# Shaping a minibinder against an acyl carrier protein

Let's begin with a methionine. It sat in a loop of our target, the acyl carrier protein of the Pseudomonas syringae group, and three strands of a 77-residue minibinder gathered around it.

Here is the target: MSDIEAKVIAILSEKLGLSESRIKPTDRLVEDLNSDDLDFAEAVMALQVEFGFMILDKEYLELKTVQDIVDYVSKNKK

And here is the starting binder: SRAETRRFLKEASEALKRRLEAEGYEAPIGAQGPRLIIVSSRKDGEVVANVVYARDGRLFLRSASEDEPTVLMDLPQ

The two are predicted to dock like this:
Amino acid sequence: MSDIEAKVIAILSEKLGLSESRIKPTDRLVEDLNSDDLDFAEAVMALQVEFGFMILDKEYLELKTVQDIVDYVSKNKK
Amino acid sequence: SRAETRRFLKEASEALKRRLEAEGYEAPIGAQGPRLIIVSSRKDGEVVANVVYARDGRLFLRSASEDEPTVLMDLPQ
Repeated sequence: MSDIEAKVIAILSEKLGLSESRIKPTDRLVEDLNSDDLDFAEAVMALQVEFGFMILDKEYLELKTVQDIVDYVSKNKK
Repeated sequence: SRAETRRFLKEASEALKRRLEAEGYEAPIGAQGPRLIIVSSRKDGEVVANVVYARDGRLFLRSASEDEPTVLMDLPQ
């Protein structure tokens, strides 16, 4: 597990109220993790602060799985 | 109405963007949903993030750096 993946999972665990062991890279954010829109917005805000990026509307809509978030962060972190 | 709610969300997010820009932040309007808008901002490599959202007939501002949201207004019915 990469450092980025571990941090992403920790933030999702905190903001979505799920144990880290329940979160897998293949999980779909809505369908599998059952995220509320505000809880997910909180997670996205925390990720932006942690990794120093700003996500735009188009990119936000493309994040469907935990792996999508990990890939996005890996590409865009500062 | 839903259209009015979207208008108030948009107006509030634009006002927040203007305030952040006046403080020296780059603050594009970012992620949007039906009842929320995230305004992310950056200054000198540091990112701060805020969300404006509608819930229970009210509009709120929630900063990533704070534990509690602020009520911005009651939404008209």

The structures and binding effects here were computed rather than measured, and they may be mistaken.

## 1. S40T

Relative to the start, S40T made an equivalent binder in the predictions. On the binder's second strand, Ser40 hydrogen-bonded to target Gln48 and rested against Met54. Threonine did both and added packing against Gln48, to no evident benefit, so serine stayed.

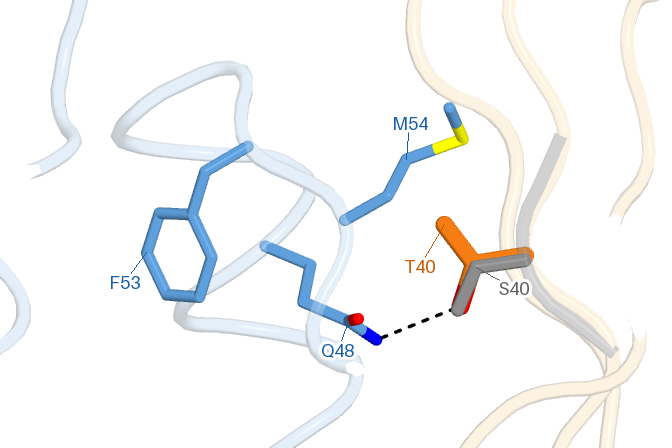
S40T, with the old side chain gray, the new one orange, and target Gln48, Phe53 and Met54 blue. Only one of the repeated predictions is pictured each time, with dashes for its possible hydrogen bonds; the discussion ignores those that don't recur across predictions.

## 2. I38M

In the I38M variant, modelled binding was about as strong as at the start. Either side chain reached from the second strand to target Ala41, Val44 and Met45. Nearby, binder Arg35 and Leu36 picked up target Leu38, while Leu36 let go of target Ala41. Isoleucine remained.

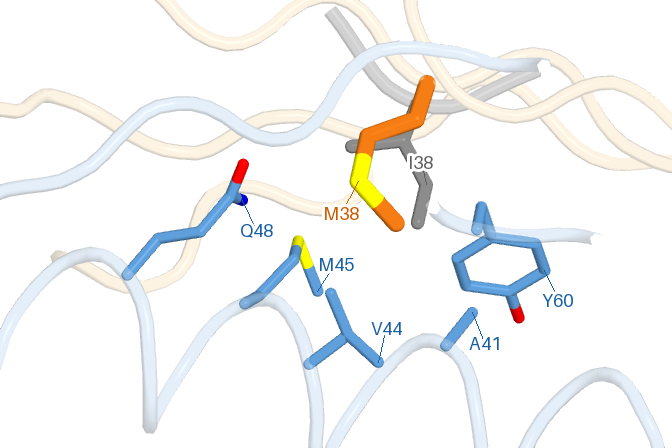
I38M beside target Ala41, Val44 and Met45.

## 3. P28I

With P28I installed, the binder was predicted to be far superior. Pro28, on its first strand, had touched target Met54 and Leu56. Isoleucine kept only Met54, while binder Leu36 gained target Leu38.

Those contacts hardly explain so large a gain, so think about the backbone. Proline lacks an amide hydrogen and fits poorly in strands, whereas isoleucine favors them and may have steadied this one. The mutation was carried forward.

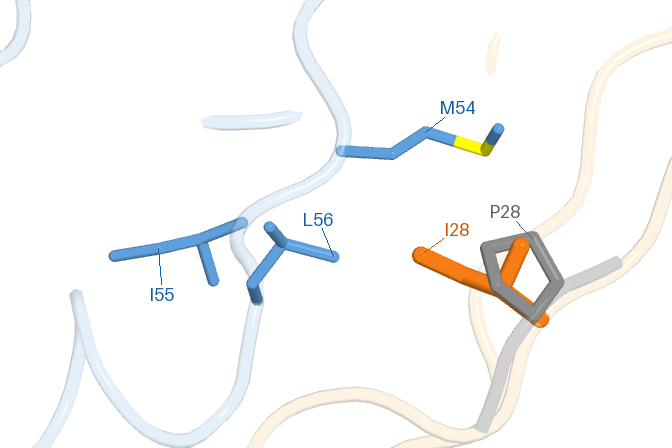
P28I beside target Met54, Ile55 and Leu56.

## 4. R42E

Per the model, R42E probably left affinity about where it was. Binder Arg42, on the second strand, lay against target Met54 and near the like charge of Lys78. Glutamate kept the packing and formed a salt bridge with that lysine. Exposed charge pairs often earn little in water, which may be the explanation. Arginine stayed.

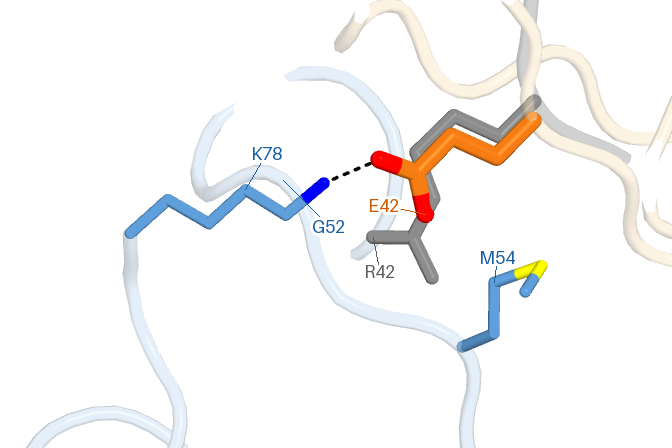
R42E with target Gly52, Met54 and Lys78.

## 5. R35N

The R35N variant was expected to bind about as well as the best design so far. From a binder loop, Arg35 had formed salt bridges with target Asp36 and Asp37; asparagine made no lasting contact. Perhaps others compensated, since binder Arg55 now paired with target Asp36 and binder Val51 met target Leu38. The mutation was not kept.

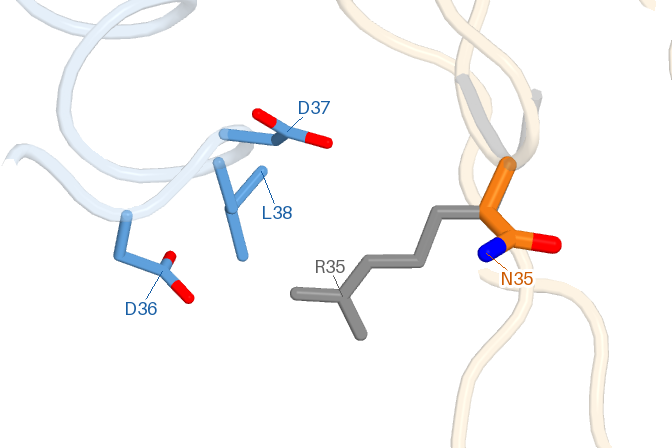
R35N near target Asp36, Asp37 and Leu38.

## 6. Q32R

In terms of predicted binding, Q32R made the binder inferior to the best design so far. First-strand Gln32 lay against target Asp57 and held it through a backbone hydrogen bond. Arginine preserved both and added a salt bridge, and binder Gly30 gained a backbone bond to the same aspartate.

But binder Leu36 lost target Leu38, and binder Ile38 lost target Val44. The polar gains may have cost more valuable hydrophobic packing. Glutamine stayed.

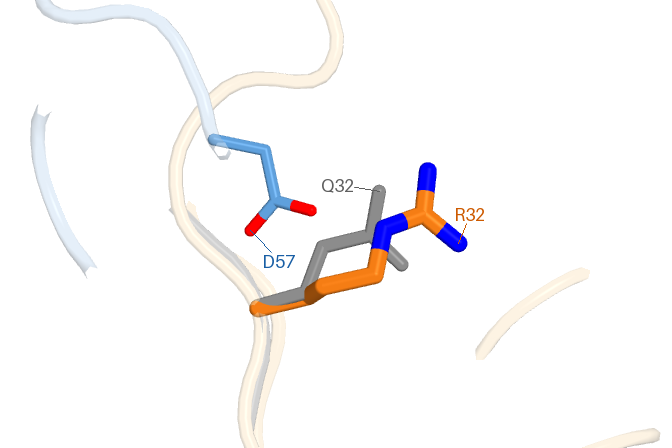
Q32R beside target Asp57.

## 7. E26A

Relative to the best design so far, E26A gave a binder of similar computed affinity. Glu26, on the first strand, leaned on target Met54, which alanine only grazed. That contact seemed dispensable, but removing it brought no advantage, and glutamate remained.

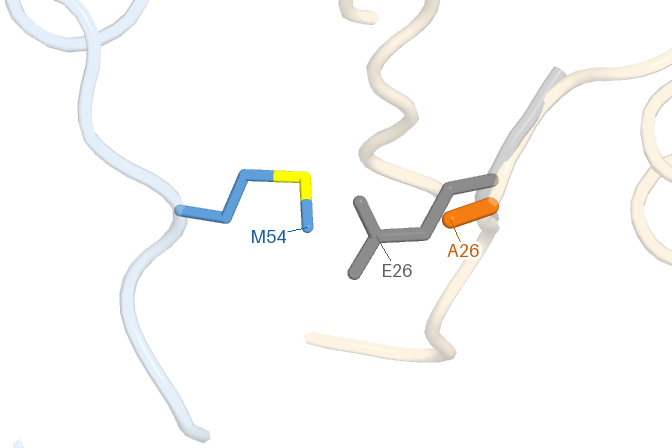
E26A near target Met54.

## 8. S41T

In the S41T variant, predicted binding was far weaker than in the best design so far. Serine and threonine alike scarcely reached target Met54 from the second strand, though binder Val47 lost its contact with target Val49. The direct contacts explain little; possibly the extra methyl group crowded its surroundings. The mutation was dropped.

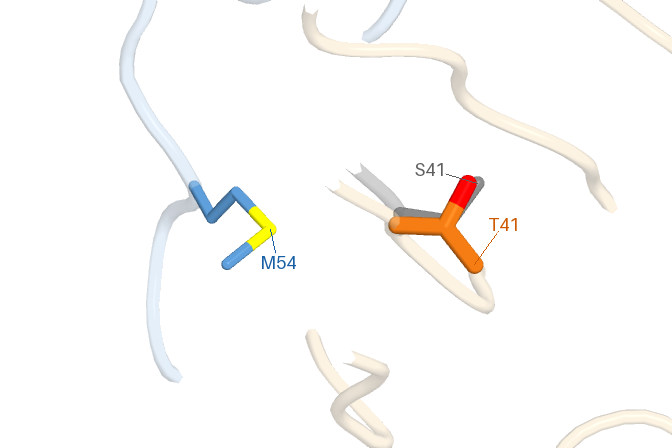
S41T near target Met54.

## 9. I28F

With I28F installed, the binder was expected to be far inferior. Phenylalanine kept isoleucine's contact with target Met54 and reached Leu56 as well. Meanwhile, binder Glu26 and Val47 both lost Met54, and binder Gln32 lost its backbone hydrogen bond to target Asp57. The ring was plausibly too bulky, pushing its neighbors off the target's loop. Isoleucine stayed.

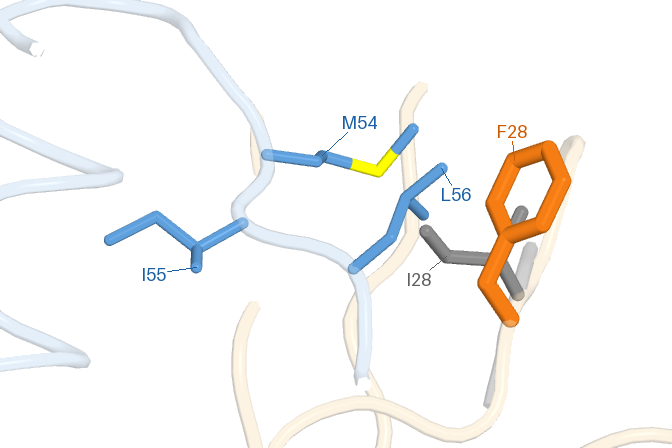
I28F beside target Met54, Ile55 and Leu56.

## 10. I38M

Per the model, I38M, now in a binder carrying Ile28, probably did little to affinity. Methionine again covered the same target residues as isoleucine: Ala41, Val44 and Met45. This hydrophobic patch apparently accepted either shape, and Ile38 was retained.

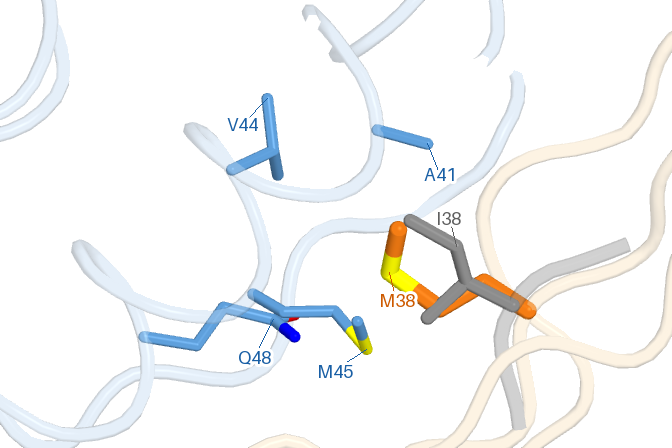
I38M with target Ala41, Val44, Met45 and Gln48.

## 11. Y53I

The Y53I variant was predicted to bind far less avidly than the best design so far. Tyr53, on the binder's third strand, had rested on target Leu38. With isoleucine there, the binder could not be placed reliably on the target, so we have no new contacts to interpret. Tyrosine stayed.

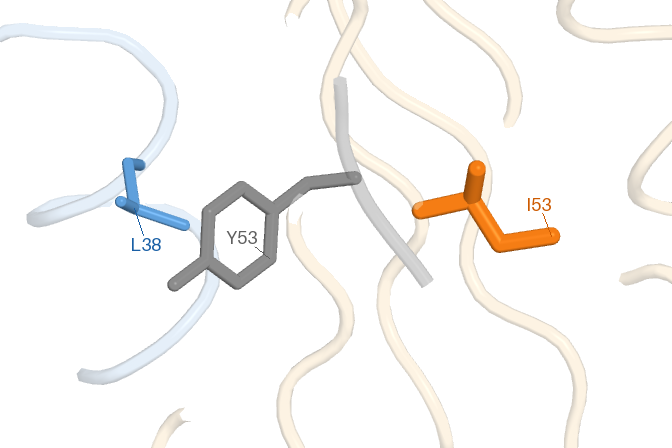
Y53I with target Leu38.

## 12. Y53S

In terms of computed binding, Y53S left the binder far below the best design so far. Serine hardly reached target Leu38, and a new contact with that leucine from binder Val51 did not make up the difference. Since neither a branched hydrophobe nor a small hydroxyl-bearing residue could replace tyrosine, its broad ring probably mattered. Tyr53 was kept.

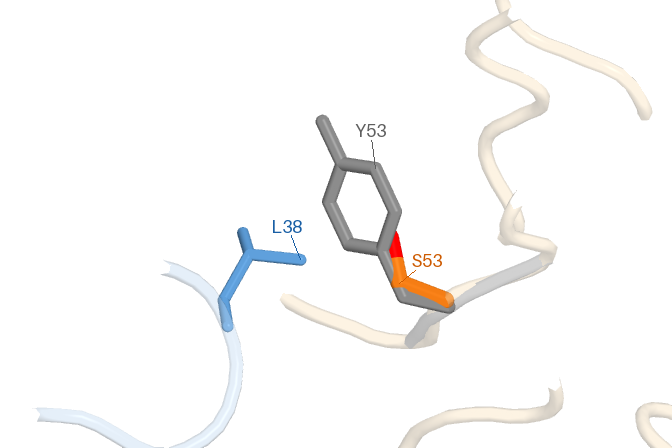
Y53S with target Leu38.

## 13. S13A

Relative to the best design so far, S13A made an equivalent binder in the model. This position, in the binder's first helix, had no stable contact with the target as either residue. Binder Ala64 lost target Met45 at no apparent cost, and serine remained.

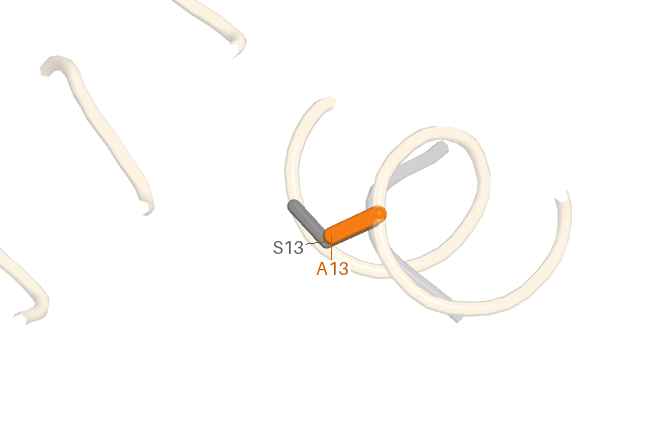
S13A, with no target residue close enough to be drawn.

## 14. S41A

In the S41A variant, modelled binding was stronger than in the best design so far. Alanine, like serine, merely brushed target Met54, while binder Val51 gained target Leu38.

Remember that threonine fared far worse here. Taken together, the results suggest a tight spot on the second strand where a smaller side chain let the sheet settle, though the contacts cannot establish that. Alanine was carried forward.

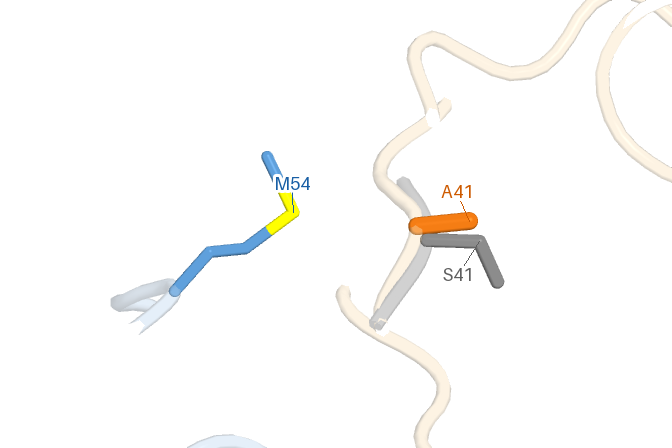
S41A near target Met54.

## 15. G33L

With G33L installed, the binder was predicted to be superior to the best design so far. Gly33, on the first strand, had made no persistent contact. Leucine reached target Asp37 and Tyr60, and binder Ile38 now met that tyrosine too.

Binder Arg35 lost its packing on target Asp37 and its salt bridges to Asp36 and Asp37. Filling space beside an aromatic ring was presumably worth more than those charge pairs. Leucine was carried forward.

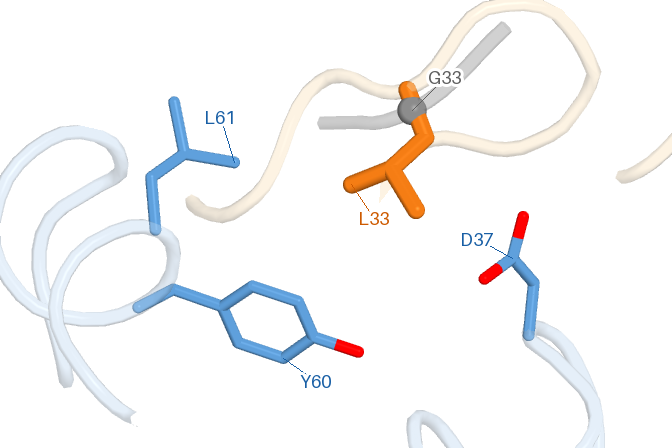
G33L among target Asp37, Tyr60 and Leu61.

## 16. R42E

Per the model, R42E, now alongside binder Ile28, Leu33 and Ala41, probably made little difference to affinity. Glutamate lay against target Met54 as arginine had, this time without a salt bridge, and binder Glu26 lost its contact with that methionine. Either charge seemed acceptable, and arginine stayed.

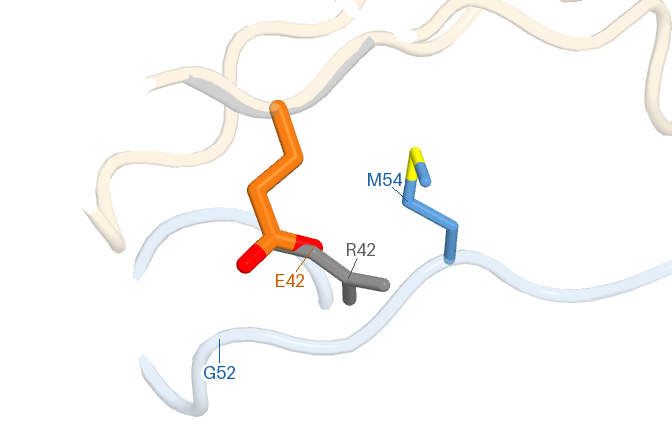
R42E beside target Gly52 and Met54.

## What this target wants

The best design overall carried P28I+G33L+S41A. It was predicted to bind far better than the start, with a confidently modelled interface.

Here is its sequence: SRAETRRFLKEASEALKRRLEAEGYEAIIGAQLPRLIIVSARKDGEVVANVVYARDGRLFLRSASEDEPTVLMDLPQ

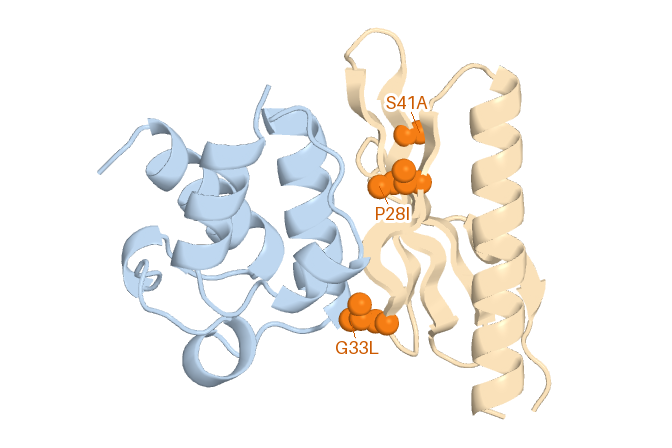
The final complex, with the target pale blue, the binder pale orange, and side chains that differ from the start as orange spheres.

So what should you take away? The predictions favored a sheet presenting well-fitted hydrophobic side chains. On the binder, that meant isoleucine at 28 against target Met54, leucine at 33 against target Tyr60, and tyrosine at 53 against target Leu38. Binder position 38 accepted isoleucine or methionine over target Ala41 and Met45, while binder position 41 did best with little alanine.

Around that packing, binder Gln32, Ser40 and Arg62 kept polar links to target Asp57, Gln48 and Glu42, respectively, although Arg62 was never varied. Additional salt bridges came with no predicted improvement.

The predictions argued against proline or phenylalanine at binder position 28, arginine at 32, threonine at 41, and giving up the ring at 53. They favored adding hydrophobic bulk where there was room for it, and keeping side chains small where there seemed to be none.